The starting design is a 69-residue minibinder that lies against 3-dehydroquinate dehydratase from a Marinimicrobia bacterium. Its second helix rests on a target helix, a short strand runs beside a target strand, and the loop between them reaches toward another target helix.

Target sequence: MRILILHGPNMNLFGIESAKAGEKLTLDKINQYIRKYIRDKNTSIKIMQTHNETKAVSYLHKNRNKFDGLIMTPGSWSNNAYILNESLEIIDLDYVIINKTKYHDSDIFSPSKDIYNENILLSFEKAVDYFLNKIEDE

Starting binder sequence: SFAERLRAMPDEQFDEVFREYDRAMREFYREHGGPAAEEGDQYASLIPAGEEELDPDEVAILERVLAEQ

All structures here are computed, so every effect on binding is a prediction rather than a measurement.

On the binder's second helix, Phe14 and Phe18 lie against target Arg35, while Asp11, Asp15 and Asp22 form salt bridges with target Arg39, Lys36 and Arg35, respectively. In the loop, Glu38 and Asp41 pair with target Lys55. Farther along, Asp55 and Glu58 pair with target Lys46. Throughout, residues belong to the binder unless marked as the target's.

Problem 1. What does Asp22→His/Glu38→Arg/Leu46→Met do to the starting design?

Solution. It is predicted to weaken binding and is set aside. Asp22 and Glu38 originally pair with target Arg35 and Lys55, and Leu46 rests on target Ile45. The variant cannot be placed reliably, but removing two acids and putting a positive charge near a lysine plausibly spoils the charge match.

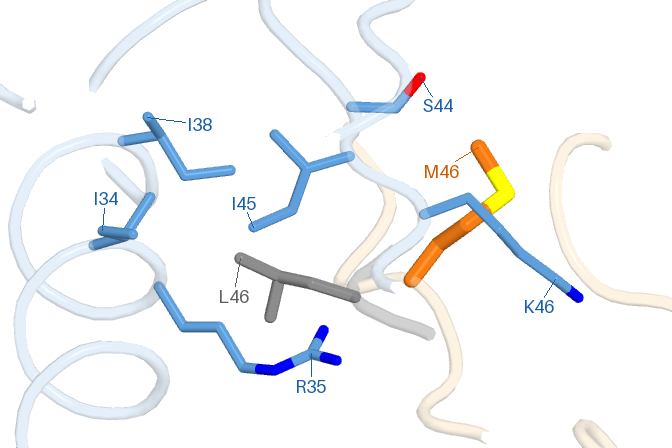
Leu46→Met is shown near target Ile38 and Ile45, with the old side chain gray, the new one orange and target residues blue. These views use one predicted model apiece and draw its polar contacts as dashes; the text goes by what most predictions agree on, which may be fewer bonds.

Problem 2. How does Asp15→Ser/Phe18→Ile/Glu58→Asn, all in helices, fare?

Solution. This variant is predicted to bind more weakly. Its position is uncertain, but neutral serine and asparagine cannot reproduce the salt bridges to target Lys36 and Lys46. Isoleucine also lacks the flat face that Phe18 offers target Arg35.

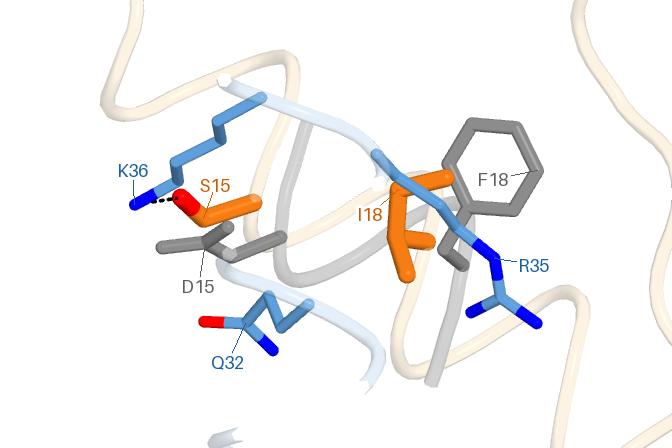
Asp15→Ser and Phe18→Ile appear with target Gln32, Arg35 and Lys36.

Problem 3. What follows from Asp11→Trp/Phe14→Gln/Asp55→Trp?

Solution. The combination is predicted to be damaging, and no dependable arrangement emerges. Bulky tryptophans replace the acids paired with target Arg39 and Lys46. Polar glutamine replaces a ring lying across target Arg35, Lys36 and Arg39, whose long carbon stems offer a surface for packing. Any of these losses could matter.

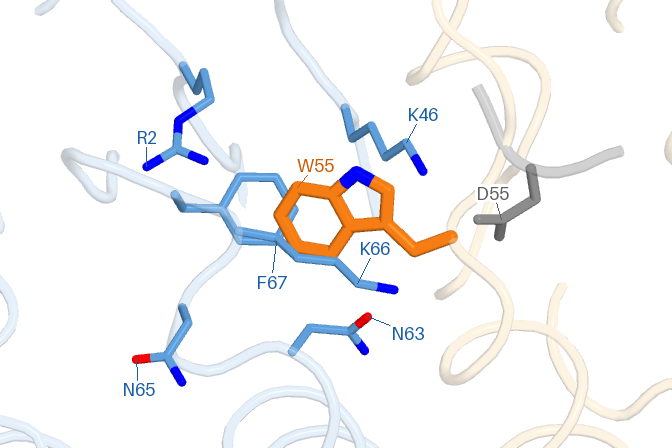
Asp55→Trp is overlaid on the earlier pose near target Lys46 and Lys66.

Problem 4. Does Phe14→Ile/Phe18→Arg/Glu39→Asp help or hurt?

Solution. It is predicted to diminish binding. Both rings on target Arg35 are removed, and Arg18 could repel that residue, although the new contacts are unresolved. Glu39, in the loop, only grazes target His51, so the helix substitutions are the likelier cause.

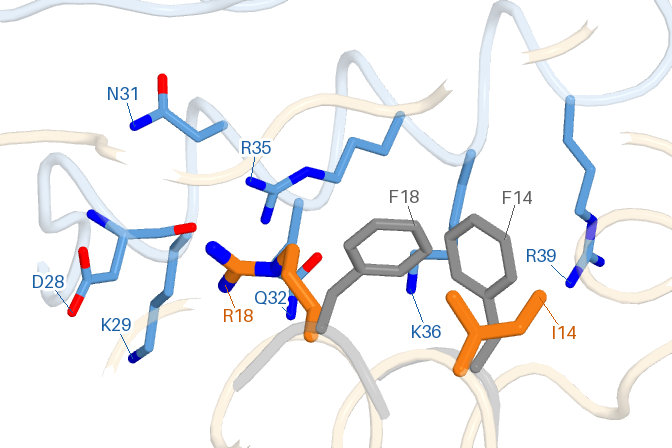
Phe14→Ile and Phe18→Arg are laid onto the earlier pose beside target Arg35, Lys36 and Arg39.

Problem 5. What about Asp11→Ser/Phe14→Asp, both on the second helix?

Solution. The design is less likely to bind, by the model, and has no clear placement. Although Asp14 brings an acid toward a basic patch, it apparently cannot make up for removing both the ring and Asp11's salt bridge to target Arg39.

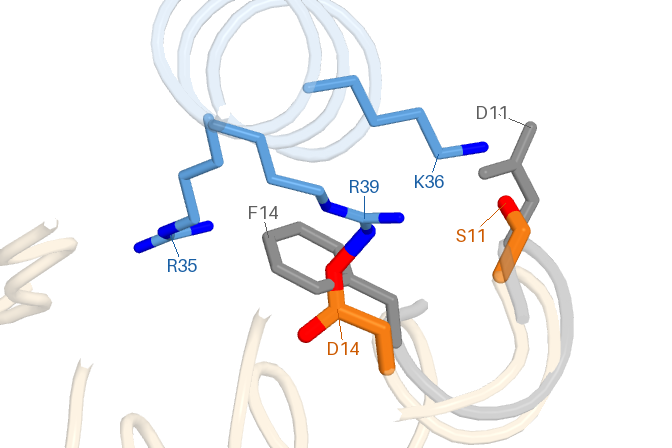
Phe14→Asp and Asp11→Ser are drawn with target Arg35, Lys36 and Arg39.

Problem 6. Where does Leu6→Met/Asp22→Gln/Ala37→Ser/Glu39→Tyr lead?

Solution. Weaker binding is predicted, without a trustworthy structure. Leu6, Ala37 and Glu39 start at the fringe of the interface, whereas Asp22 pairs with target Arg35 while sitting close to target Asp28. Glutamine would relieve that repulsion between acids, but perhaps the salt bridge is worth more.

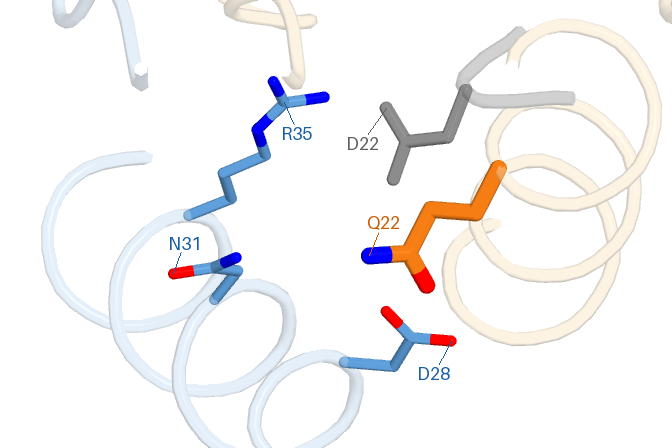
Asp22→Gln is seen with target Asp28, Asn31 and Arg35.

Problem 7. How does the design respond to Phe14→Tyr/Asp15→His/Glu39→His/Ala49→Arg?

Solution. The set is predicted to be tolerated, with no clear gain, so the start remains the best design so far. Tyr14 still covers target Arg35 and Arg39, suggesting that another aromatic ring can serve here. His15 lies against target Gln32 in place of the bridge to target Lys36, His39 stays peripheral, and Arg49 meets target Asn42 and Thr43. The added packing may offset the losses, which include loop hydrogen bonds and Asp55's salt bridge.

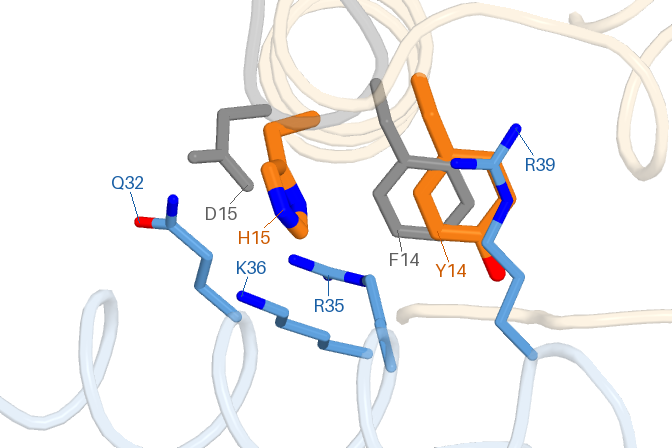
Phe14→Tyr and Asp15→His appear beside target Gln32, Arg35, Lys36 and Arg39.

Problem 8. What is the effect of Arg7→Gln/Asp11→Ala/Glu38→Tyr?

Solution. These substitutions are predicted to weaken binding. Arg7 makes only glancing contact beforehand, but Asp11 and Glu38 pair with target Arg39 and Lys55. Losing those charges is a reasonable explanation, though the variant's own contacts are unknown.

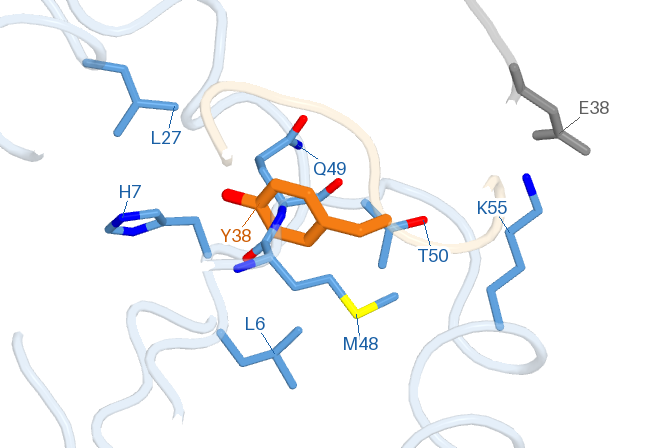
Glu38→Tyr is superimposed on the earlier pose near target Thr50 and Lys55.

Problem 9. What happens with the loop substitutions Pro35→Trp/Ala49→Tyr?

Solution. The pair is predicted to strengthen binding, and both are carried forward. Pro35 touches target Met48 and Tyr59. The much larger tryptophan keeps those partners, extends to target Thr50, Lys55 and Ala56, and hydrogen-bonds through its backbone to that lysine. Tyr49 settles against target Asn42, which alanine scarcely reaches. Broader packing probably explains the gain, but neither substitution is tested alone.

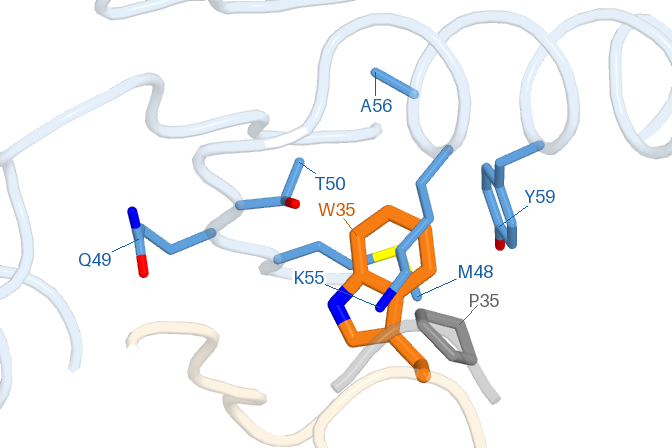
Pro35→Trp is shown among target Met48, Thr50, Lys55, Ala56 and Tyr59.

Problem 10. How does Ile47→Val/Asp55→Glu compare with this new best design so far?

Solution. Predicted binding is about the same, and the pair is not kept. In the strand, Val47 loses isoleucine's packing against target Arg35 and Ile38 and its backbone bond to target Ile45. Meanwhile the longer Glu55 reaches target Lys66, where Asp55 only brushes target Lys46. The effects may cancel.

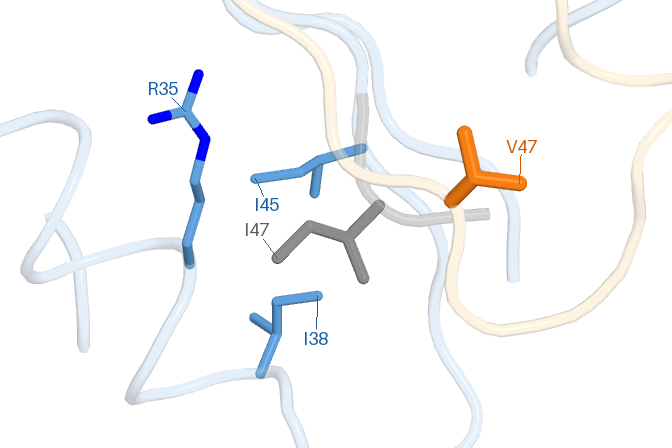
Ile47→Val is drawn with target Arg35, Ile38 and Ile45.

Problem 11. What comes of Asp11→Gln/Met25→Gln/Gln42→Arg?

Solution. The variant is predicted to bind more tightly and becomes the best design so far. Gln11 replaces the salt bridge to target Arg39 with a hydrogen bond, so a charge seems dispensable there. Position 25 has no lasting contact either way. Arg42 merely skims target Met48, giving up glutamine's contact with target Asn12 and backbone bond to target Gln49. Elsewhere, Tyr43 gains hydrogen bonds to target Asp28 and Asn31. These mixed changes do not clearly explain the gain.

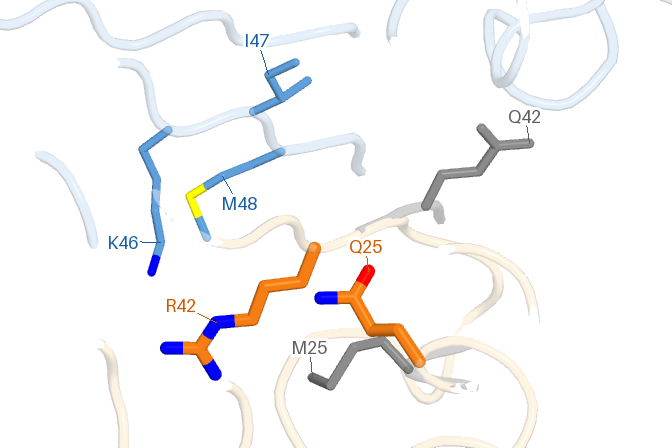
Gln42→Arg and Met25→Gln appear with target Lys46, Ile47 and Met48, the old binder laid onto the new pose.

Problem 12. Which way does Phe18→Tyr/Arg26→Ala/Trp35→Pro/Tyr49→Pro move the design?

Solution. It is predicted to diminish binding sharply, leaving no credible placement. The prolines remove both rings introduced in round 9, alanine cannot keep Arg26's salt bridge to target Asp28, and Tyr18 adds a hydroxyl to the ring on target Arg35. Several supports probably fail together.

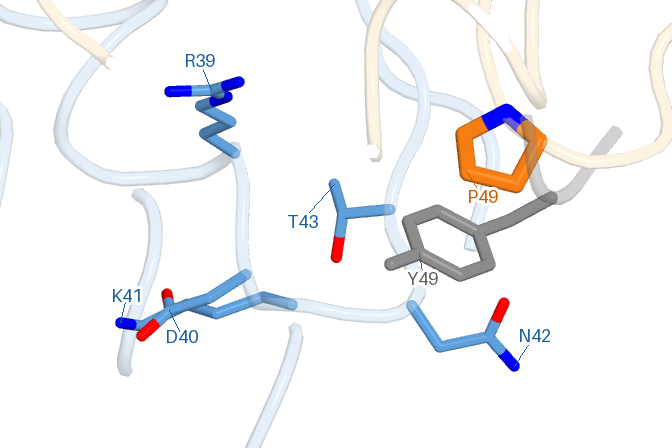
Tyr49→Pro is shown near target Lys41, Asn42 and Thr43.

Problem 13. What should we expect from Asp15→Asn/Glu38→Met/Glu39→Asp?

Solution. This design is far less likely to bind, by the model. Beforehand, Asp15's backbone bonds to target Gln32, Glu38 pairs with target Lys55, and Glu39 has no stable partner. The new geometry is uncertain, but as in rounds 1 and 8, removing the acid at position 38 is a suspect.

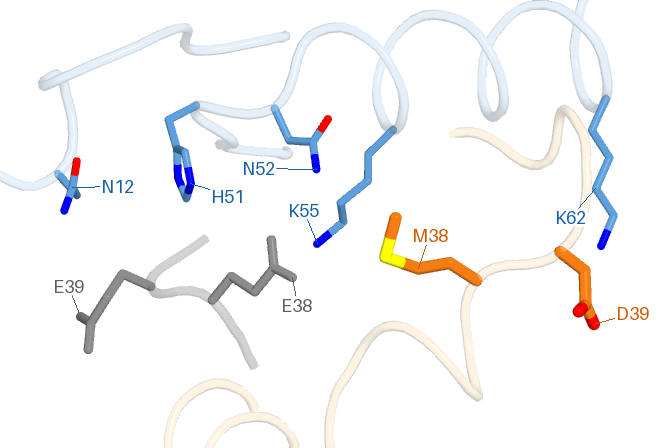
Glu38→Met and Glu39→Asp are overlaid on the earlier pose near target His51, Asn52 and Lys55.

Problem 14. And Glu39→Met/Glu52→Arg/Glu58→Asp?

Solution. Much weaker binding is predicted. Yet Met39 now lies against target Thr50 and Lys55, Arg52 meets target Arg2, and Asp58 preserves the bridge to target Lys46. Neither Glu39 nor Glu52 has a steady contact to lose. Bringing two arginines together may be costly, but the contacts do not account for so large a drop.

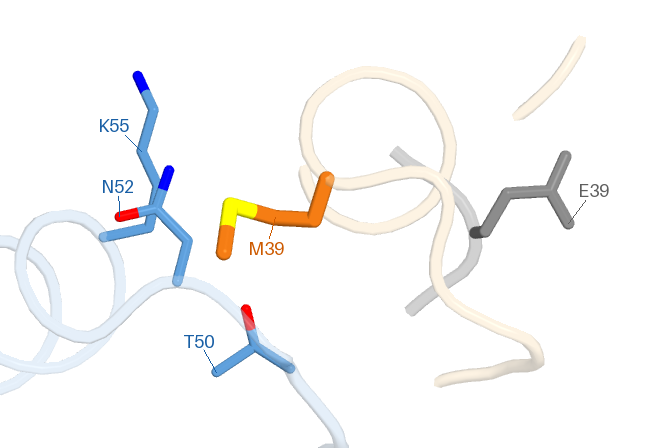
Glu39→Met is seen with target Thr50, Asn52 and Lys55, the old binder superimposed on the new pose.

Problem 15. How does Phe14→Gln/Glu39→Asp/Tyr49→Phe turn out?

Solution. It is predicted to be severely damaging, and the complex cannot be modeled with confidence. Glutamine again removes the ring covering target Arg35 and Arg39, a plausible cause. Position 49 also loses its hydroxyl beside target Lys41, Asn42 and Thr43, while Asp39 shortens an unpartnered side chain.

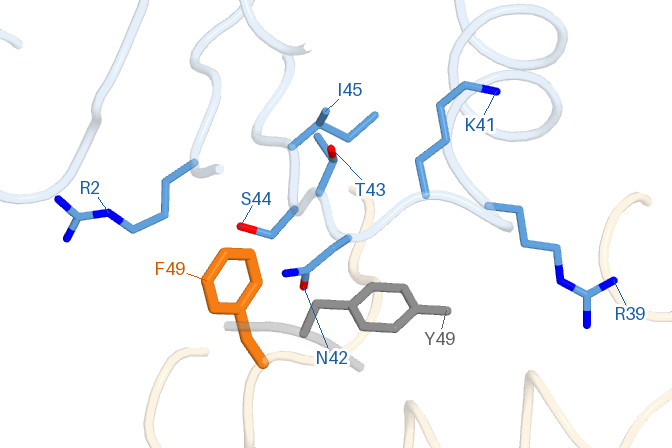
Tyr49→Phe is laid onto the earlier pose beside target Lys41, Asn42 and Thr43.

Problem 16. What does Phe2→Leu/Leu46→Val/Ile47→Val/Glu53→Asp bring?

Solution. The set is predicted to boost binding and is kept. Ile47 has by now no steady contact, whereas Val47 nestles against target Arg35, Ile38 and Ile45 and pairs backbones with the last. Val46 touches only lightly, like the leucine before it, Leu2 stays uninvolved, and Asp53 gains contact with target Ser44. Valine favors strands, so the two valines may seat this segment better. Since Ile47→Val loses contacts in round 10, its effect seems to depend on its surroundings.

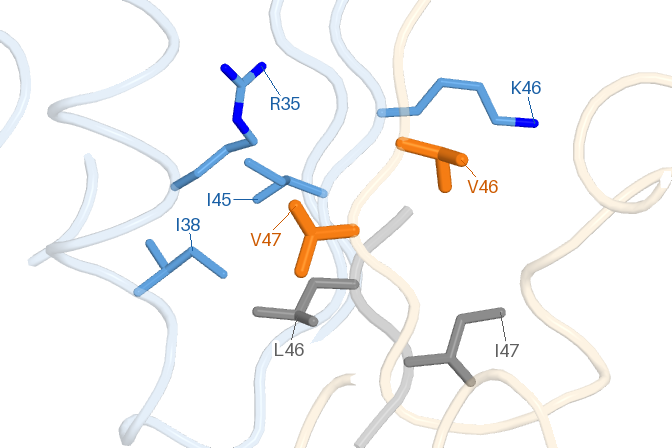
Ile47→Val and Leu46→Val appear with target Arg35, Ile38, Ile45 and Lys46, the old binder laid onto the new pose.

Problem 17. What results from Arg7→Met/Ala36→Leu/Ala44→Phe/Tyr49→Phe?

Solution. The variant is predicted to bind far more weakly. Met7 adds packing against target Arg39, and Phe44 reaches target Met48 and Tyr59, while Leu36 finds no partner. However, Trp35 and Tyr43 lose their hydrogen bonds to the backbone of target Gln49, and Phe49 keeps target Asn42 but loses target Ser44. Phe44 may crowd the surface that Trp35 uses, although this round cannot separate the causes.

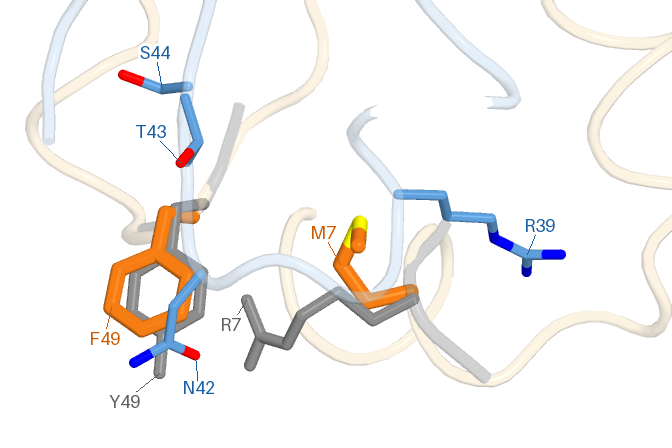
Tyr49→Phe and Arg7→Met are drawn with target Arg39, Asn42 and Ser44.

Problem 18. How does Glu20→Gln/Glu39→Pro/Asp55→Glu fare?

Solution. It is predicted to be advantageous and is carried forward. Position 55 switches its salt bridge from target Lys46 to target Lys66, leaving Glu58 with the former, so each acid has its own lysine. Gln20 makes no steady contact, and Pro39, like glutamate, only grazes target His51, though it may stiffen the loop. Asp55→Glu also appears in the neutral round 10, so it cannot take sole credit.

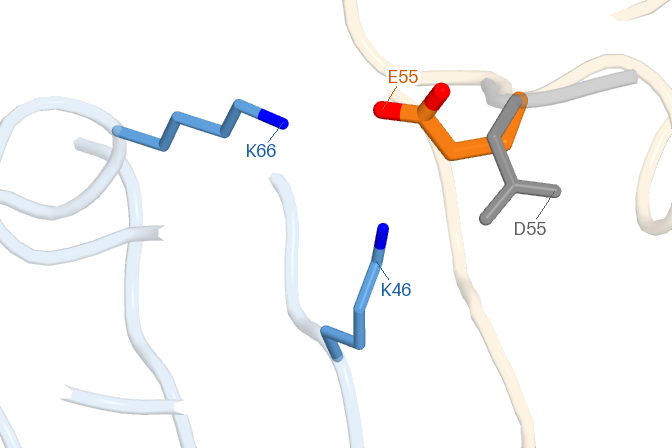
Asp55→Glu is shown with target Lys46 and Lys66.

The best design overall combines rounds 9, 11, 16 and 18. It is predicted to bind much more tightly than the start, with a confidently modeled interface.

Final binder sequence: SLAERLRAMPQEQFDEVFRQYDRAQREFYREHGGWAAEPGDRYASVVPYGEEDLEPDEVAILERVLAEQ

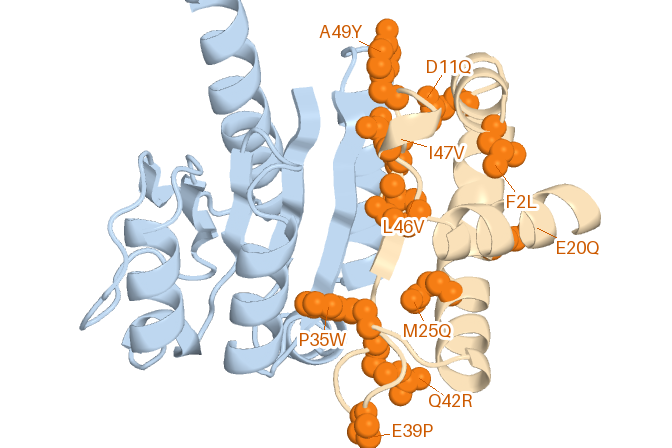
The final complex has the target in pale blue and the binder in pale orange, with side chains that differ from the start as orange spheres.

What does this target want from a binder? Substitutions always arrive in groups here, so each preference is an inference. Along the basic helix bearing target Arg35, Lys36 and Arg39, the predictions favor flat rings surrounded by polar partners: phenylalanine or tyrosine at 14, phenylalanine at 18, glutamine or aspartate at 11, and an acid at 22.

In the loop, they favor tryptophan at 35, spread over target Met48, Thr50 and Tyr59, with Glu38 and the unvaried Asp41 facing target Lys55. Along the strand, they favor compact valines at 46 and 47 and backbone pairing with target Ile45 and Ile47. Beyond it, the preferred arrangement has tyrosine at 49 hydrogen-bonding to target Asn42, and acids at 55 and 58 meeting target Lys66 and Lys46.

The predictions argue against removing the rings at 14, 18 or 35, giving up the acids at 22 or 38, and, more tentatively, adding bulk at 44 or dropping the hydroxyl at 49. Extra contacts alone do not ensure tighter predicted binding, and new packing looks most promising when the existing backbone bonds and charge pairs survive.